Biochemist: An arginine sits on a loop of our target, a bacterial RRXRR domain-containing protein. How does the nanobody meet it?

The target is: MPARRLLVNTTKRRKPLDEAERQRIKIEIDQFYARRRRIQVRQKQREHAARIRYPAGILVGITSCHFKEQVCLWVLSIEPNRGVPFDEDYAICGIDATGGYTRSVAVSIKHGTRVELIP

The starting nanobody is: QVQLQESGGGLVQAGGSLRLSCAVSGSSFSSLQMDWYRQAPGKQRELVASLSRDGTTYYADSVKGRFTITRDNAKNTVYLQMNSLKPEDTAVYYCHALEPDPDNPDIGTFYWGQGTQVTVSS

This is the structural model for those sequences.
């Protein structure tokens, strides 16, 4: 269920809604679905651009405020990011180059995540 | 180390149904994001359906209303129920798992199954 939702007073059996309240609820629902559609379109656009910018076989360095050190990957693919929250754009899947070439990892790319090409 | 074993593929006529299974071993099933991908001959691999740890689902537009991803935590198995199958659904279907890194929530290890062929005849 999305984090934003309608709240209903449940202290007693719910009374019939008046016309003004029905209109407010409809507007809130419509706004919620419009926002979801905009986020999904934005995510697909960024995912597509990332596939062009980070083709398989290149080396990238990824930094974020949540990382202690830059994470280096040999890119394998760009995948849709389906995690929560919905503001995550895509994932870079690759082979970890940070300290050894021992495992495949996926790194979520969010706003504030910095990706740079390593020549 | 996570291991994924797919089953349930086969040949089916258009309009028919199949249920794919992916048995998961080697890790806590509840900690994984589970996905189904497919790759048709001459096409790029595409995400078909996803099931996040919190139960949120995603479906590609081409399969919405026809495919359903579910899981059985008791059997450590994820399913893809495929209804109203079309020849365009013909592909190798792959189970995919993402195991999050406990220290870095934006990083995970990914694993692929071997794939199972689904062929839909007209």
């Amino acid at each position: 269920m999305p984090a934003r939702r309608l709240l209903v007073n449940t202290t007693k059996r719910r009374k019939p809604l008046d016309e003004a309240e029905r209109q407010r609820i409809k507007i809130e629902i419509d706004q919620f679905y419009a926002r979801r559609r905009r986020i999904q379109v934005r995510q697909k656009q960024r995912e597509h651009a990332a596939r062009i910018r980070y083709p398989a076989g290149i080396l990238v360095g990824i930094t974020s405020c949540h990382f202690k050190e830059q994470v280096c990957l040999w890119v394998l693919s760009i995948e849709p990011n389906r995690g929560v929250p919905f503001d995550e754009d895509y994932a870079i899947c690759g082979i970890d180059a940070t300290g050894g070439y021992t495992r495949s990892v996926a790194v979520s790319i969010k706003h504030g995540t910095r990706v740079e090409l390593i020549p | 180390q996570v291991q994924l074993q797919e089953s349930g593929g086969g040949l089916v006529q258009a309009g028919g149904s199949l249920r794919l299974s992916c048995a998961v071993s080697g890790s806590s099933f509840s900690s994984l994001q589970m996905d189904w991908y497919r790759q048709a001959p001459g096409k790029q691999r595409e995400l078909v359906a996803s099931l996040s740890r919190d139960g949120t689902t995603y479906y590609a537009d081409s399969v919405k209303g026809r495919f359903t991803i579910t899981r059985d935590n008791a059997k450590n198995t994820v399913y893809l129920q495929m209804n109203s199958l079309k020849p365009e659904d013909t592909a190798v279907y792959y189970c995919h798992a993402l195991e999050p890194d406990p220290d870095n929530p934006d990083i995970g290890t990914f694993y692929w199954g071997q794939g199972t062929q689904v062929t839909v005849s007209s």

Structural biologist: Every structure and outcome here is computed, not measured. Numbering each chain sequentially, that arginine is Arg82, and it forms a salt bridge with binder Asp35. The binder's CDR3 loop also pairs backbones with a target strand at Ala106 and Ser108. Each mutant is built on and compared with the reference, the best design so far.

Biochemist: What happens with the binder swaps Leu98Asn and Ile107Gly?

Structural biologist: In CDR3, Leu98 grazes target Ala106 and Ile107 rests on target Phe67. The mutant ranks lower and has no reliable pose. Glycine probably sacrifices a hydrophobic contact.

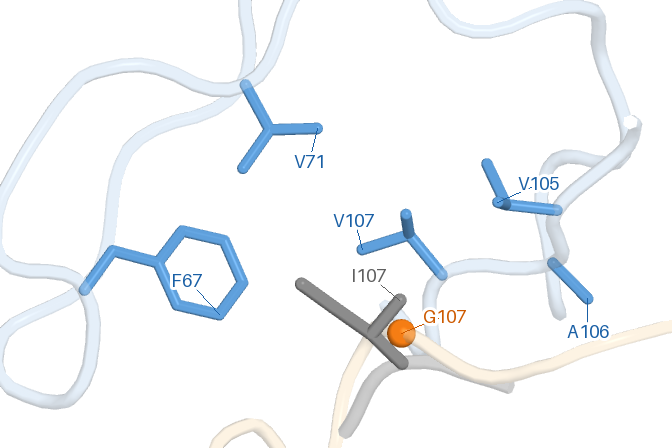
Ile107Gly on the reference pose, old side chain gray and new orange, with target Phe67 and Val107 in blue. Dashes in these pictures mark polar contacts in a single prediction; the text counts only contacts that most of the models share.

Biochemist: And Asn104Glu with Phe110Ser?

Structural biologist: Asn104 brushes target His66 and Phe67, while Phe110 covers target Cys93, Ser104, Val105 and Ala106. This pair ranks lower, with no clear placement. Serine may be too small and polar for that patch.

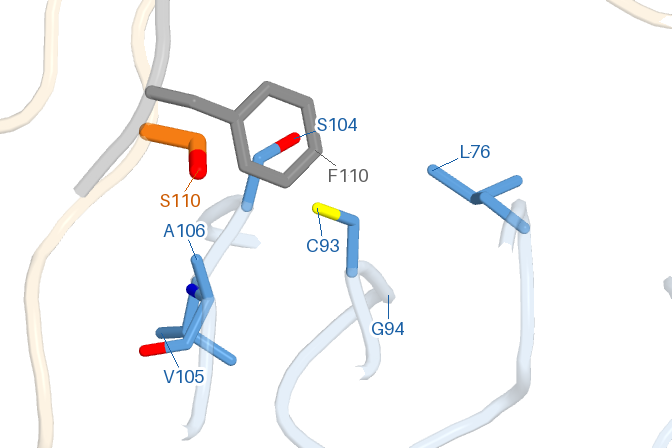
Phe110Ser beside target Cys93, Val105 and Ala106.

Biochemist: How about Asp35Gln, Ser52Asp, Asp54Val and Ile107Trp?

Structural biologist: Asp35 in CDR1 pairs with target Arg82. In CDR2, Ser52 skims that arginine and Asp54 has no steady partner. Ile107 meets target Phe67. The combination ranks lower, its pose uncertain. Losing the salt bridge or adding tryptophan's bulk could be responsible.

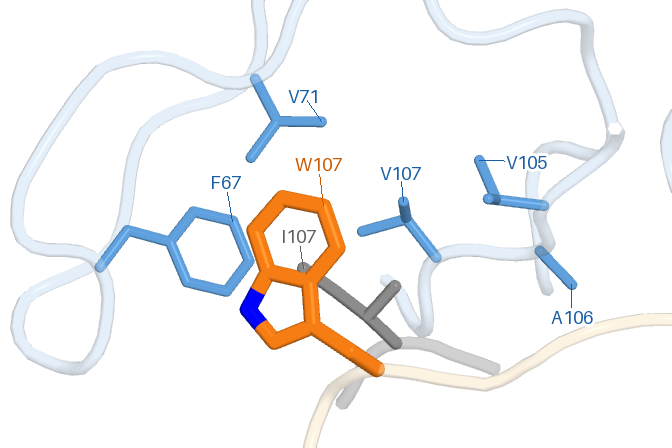
Ile107Trp on the reference pose, near target Phe67 and Val71.

Biochemist: Asp35Asn, Ser50Ile, Asp106His and Phe110Tyr?

Structural biologist: Asp35 and Ser50 contact target Arg82, Asp106 forms a salt bridge with target Lys110, and Phe110 lies on the target's Cys93 patch. It ranks lower and cannot be placed reliably, perhaps because two charge pairs go at once.

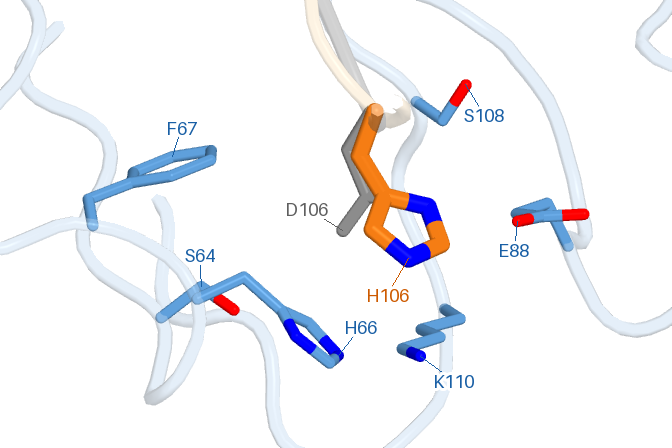
Asp106His with target His66, Ser108 and Lys110.

Biochemist: What about Asp106Ala with Thr109Ile?

Structural biologist: Asp106 touches target Ser108 and Lys110, and Thr109 hydrogen-bonds to target Arg103. The ranking is lower, with no dependable pose. Neither new side chain can make those polar interactions, which may explain it.

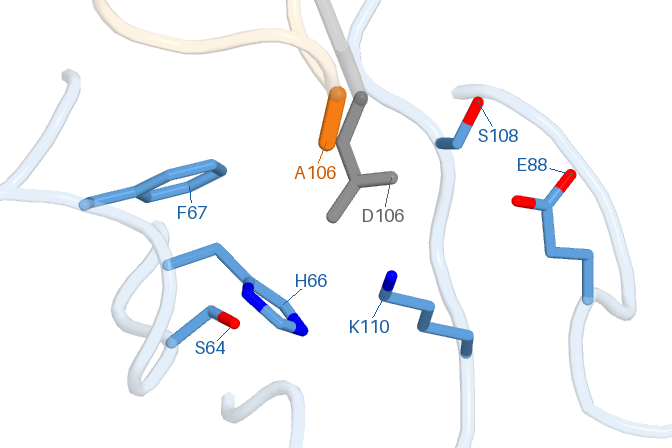
Asp106Ala near target Ser108 and Lys110.

Biochemist: Asp35Tyr and Ser52Phe?

Structural biologist: Both original residues touch target Arg82, Ser52 only lightly. This mutant ranks lower. Its pose is unresolved, but two rings might crowd the arginine while depriving it of a countercharge.

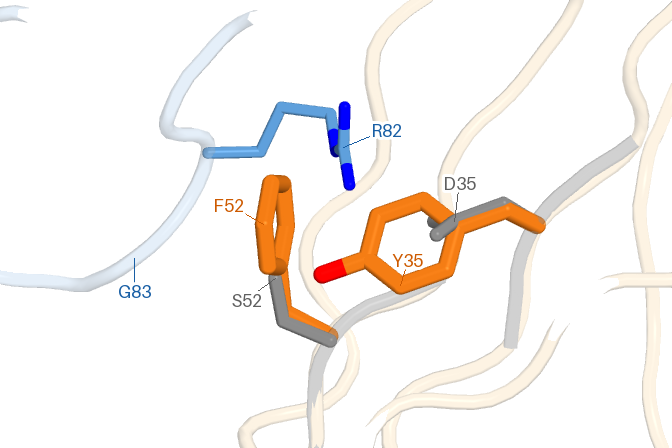
Ser52Phe and Asp35Tyr on the reference pose, by target Arg82 and Gly83.

Biochemist: What of Thr56Ser, Asp106His, Gly108Tyr and Thr109Val?

Structural biologist: Thr56 in CDR2 has no lasting contact. The others engage target Lys110, the Ala106 backbone and Arg103, respectively. Together the swaps rank lower, without a trustworthy pose. Lost polar contacts are one possible cause.

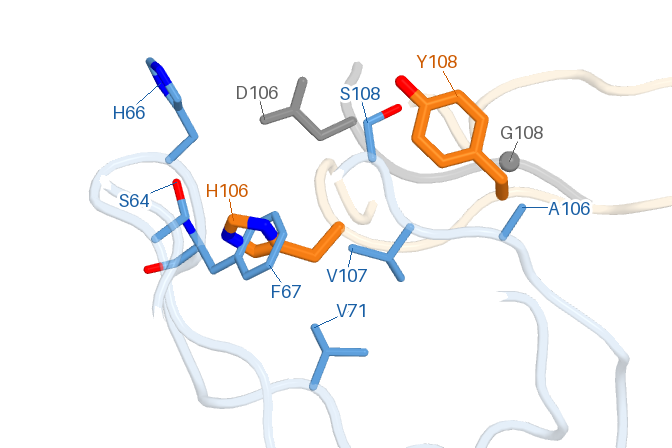
Asp106His and Gly108Tyr on the reference pose, along target Ala106 to Ser108.

Biochemist: Ile107Thr with Phe110Tyr?

Structural biologist: Ile107 leans on target Phe67, and Phe110 on the target's Cys93 patch. The result ranks lower, its placement unclear. Each swap adds a hydroxyl, which these largely nonpolar surfaces may accommodate poorly.

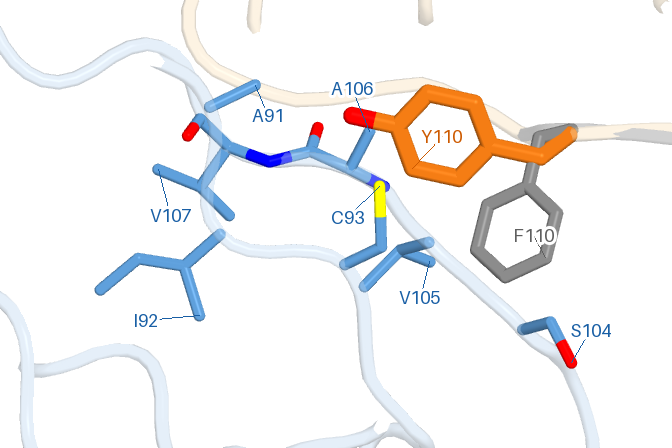
Phe110Tyr on the reference pose, near target Ala91, Cys93 and Ala106.

Biochemist: And Ser50Glu with Asp106Asn?

Structural biologist: Ser50 in CDR2 sits against target Arg82, and Asp106 pairs with target Lys110. This ranks lower, and no convincing pose emerges. Glutamate could attract the arginine in principle, but may not fit or offset the lost salt bridge.

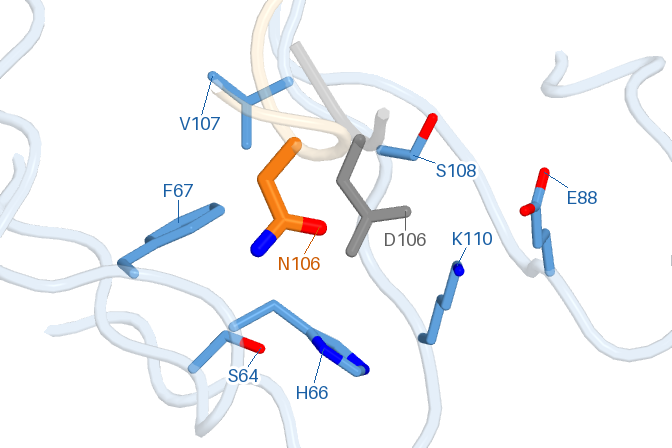
Asp106Asn on the reference pose, beside target Glu88 and Lys110.

Biochemist: Gln33Asn, Asp35Gln, Ile107Glu and Gly108Val?

Structural biologist: Gln33 in CDR1 grazes target Arg82 and Gly83. The others meet target Arg82, Phe67 and Ala106, respectively. The set ranks lower, with no settled pose. Plausibly, both the missing salt bridge and a charge at a hydrophobic contact hurt.

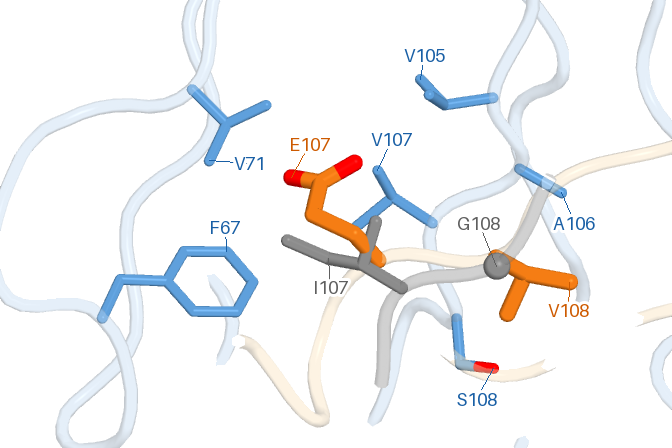
Ile107Glu and Gly108Val on the reference pose, near target Phe67 and Ala106.

Biochemist: How do Tyr58Ser and Ile107Val fare?

Structural biologist: Tyr58 in CDR2 lacks a consistent partner, while Ile107 touches target Phe67. They rank lower, leaving no reliable contacts to explain why. Valine might fall short of the ring.

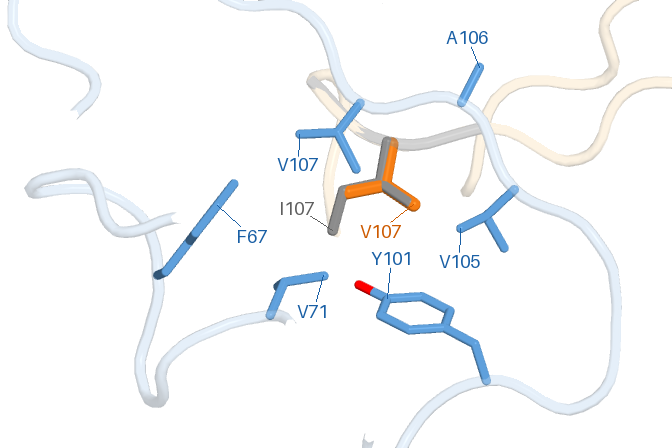
Ile107Val among target Phe67, Tyr101 and Val107.

Biochemist: Leu98Arg with Phe110Met?

Structural biologist: Leu98 only just reaches target Ala106, and Phe110 covers the target's Cys93 patch. This mutant ranks far higher and becomes the reference. Arg98 presses on target Ala106, despite lying near the like charge of target Arg82. Met110 keeps the patch and adds backbone hydrogen bonds to target Arg103 and Ser104. Binder Asp101 and Ile107 gain contacts with target Tyr101, while binder Thr109 trades its hydrogen bond for packing. Flexible methionine may let the loop settle, but either swap could drive the gain.

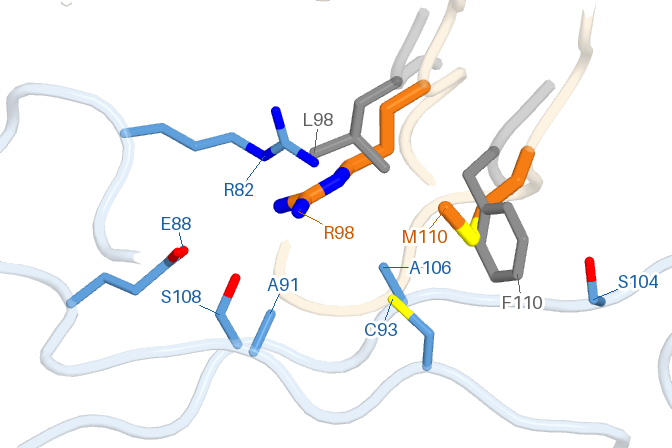
Phe110Met and Leu98Arg with target Arg82, Cys93 and Ala106.

Biochemist: What about Gln33Arg, Ser50Ile, Asp106Tyr and Gly108Tyr?

Structural biologist: Gln33 and Ser50 now skim target Arg82. Asp106 contacts target Phe67, Ser108 and Lys110, and Gly108 pairs with target Ala106. Ranking higher, this becomes the reference. Arg33 hydrogen-bonds to target Asn81, and Ile50 rests on target Arg82. Tyr106 gives up the salt bridge but spreads over target His66, Glu88, Ser108 and Lys110, and both tyrosines preserve the backbone pairing. Binder Asp101 gains a salt bridge with target Arg103. Broader packing may help, though Ser50Ile and Gly108Tyr also appear in lower-ranking mutants, so context probably matters.

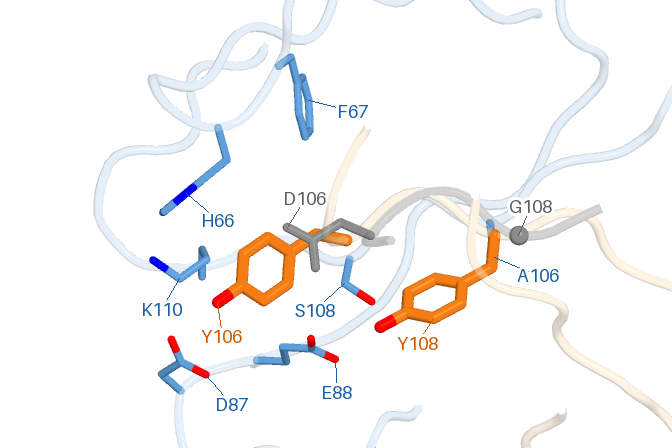
Asp106Tyr and Gly108Tyr beside target His66, Glu88 and Lys110.

Biochemist: Asp101Gln and Asn104Ser?

Structural biologist: Asp101 holds that bridge to target Arg103, and Asn104 brushes target His66, Phe67 and Lys68. The pair ranks higher and is carried forward. Gln101 lies against target Tyr101, which binder Ser104 touches lightly. Binder Arg33 and Ile50 now reach target Val84. The interface may resettle favorably, but with the bridge and some hydrogen bonds lost, the contacts give no clear explanation.

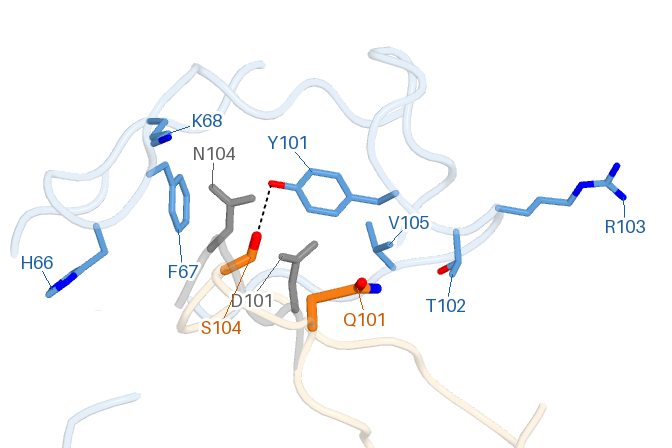
Asp101Gln and Asn104Ser near target Phe67, Tyr101 and Arg103.

Biochemist: And Arg98Leu with Tyr106His?

Structural biologist: Arg98 now hydrogen-bonds to target Asn81 and the Pro80 backbone, while Tyr106 covers target His66, Glu88 and Lys110. The mutant ranks far lower. His106 keeps much of that packing and hydrogen-bonds to target Glu88, but Leu98 merely grazes target Ala106. Binder Arg33 and Arg45 also lose links to target Val84 and Glu79. I suspect mainly the loss of Arg98's hydrogen bonds, though neither swap is isolated.

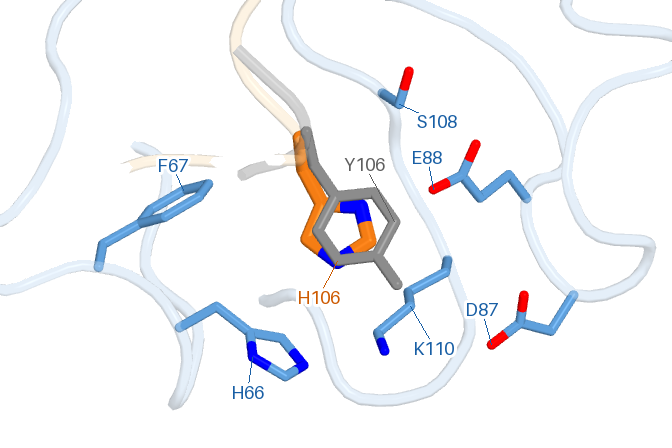
Tyr106His with target His66, Glu88 and Lys110.

Biochemist: Arg33Leu, Arg98Phe, Tyr106Asn and Tyr108Ser?

Structural biologist: Both arginines hydrogen-bond to target Pro80 and Asn81, and both tyrosines contact target Glu88 while pairing with the strand. This ranks far lower, with no credible pose. Nonpolar side chains cannot replace the arginines' bonds, and removing the tyrosine rings probably costs contact area.

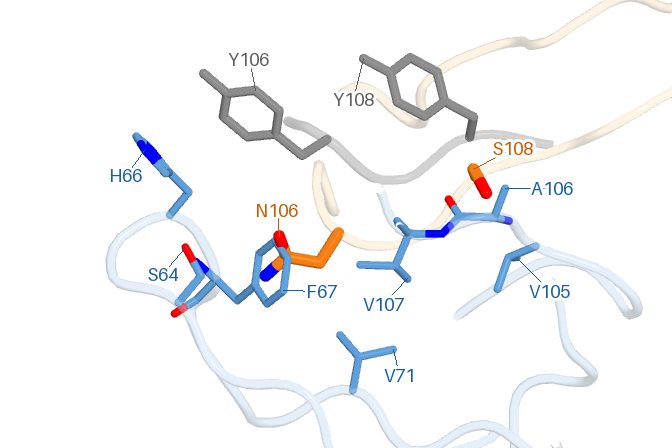
Tyr106Asn and Tyr108Ser on the reference pose, near target His66, Phe67 and Ala106.

Biochemist: Which design is best overall?

Structural biologist: The one carrying Gln33Arg, Ser50Ile, Leu98Arg, Asp101Gln, Asn104Ser, Asp106Tyr, Gly108Tyr and Phe110Met. It ranks far higher than the start, and its interface is confidently predicted.

Its sequence is: QVQLQESGGGLVQAGGSLRLSCAVSGSSFSSLRMDWYRQAPGKQRELVAILSRDGTTYYADSVKGRFTITRDNAKNTVYLQMNSLKPEDTAVYYCHAREPQPDSPYIYTMYWGQGTQVTVSS

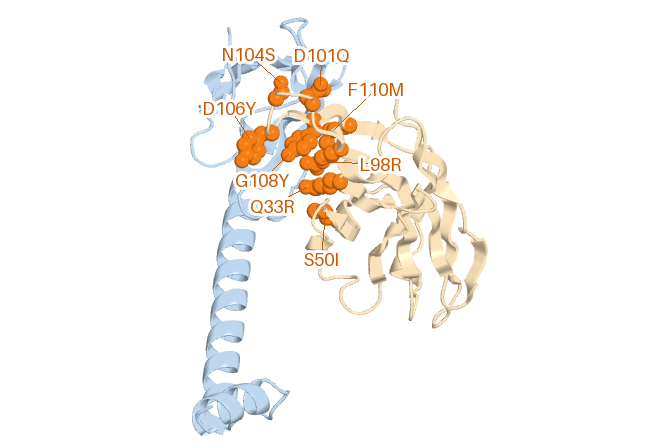
The final complex, target pale blue and binder pale orange, with changed side chains as orange spheres.

Biochemist: So what does this target want from a binder?

Structural biologist: The predictions favor a CDR3 that pairs backbones with target Ala106 and Ser108, with binder Tyr106 and Tyr108 reaching target Glu88. They favor hydrophobic side chains alongside: binder Ile107 on target Phe67, Tyr101 and Val107, and binder Met110 on target Cys93. The target loop from Pro80 to Val84 suits long hydrogen-bond donors, binder Arg33 and Arg98, with packing from binder Leu47, Ile50 and Tyr58. The binder's framework Tyr37 and Arg45 supply polar partners for target Glu79.

They disfavor serine or tyrosine at binder position 110 and stripping out the added arginines and tyrosines. Every mutant replacing binder Ile107 or Asp35 also ranks lower, although Asp35 is not among the final contacts. Because the swaps always come in groups, each single-position preference remains an inference.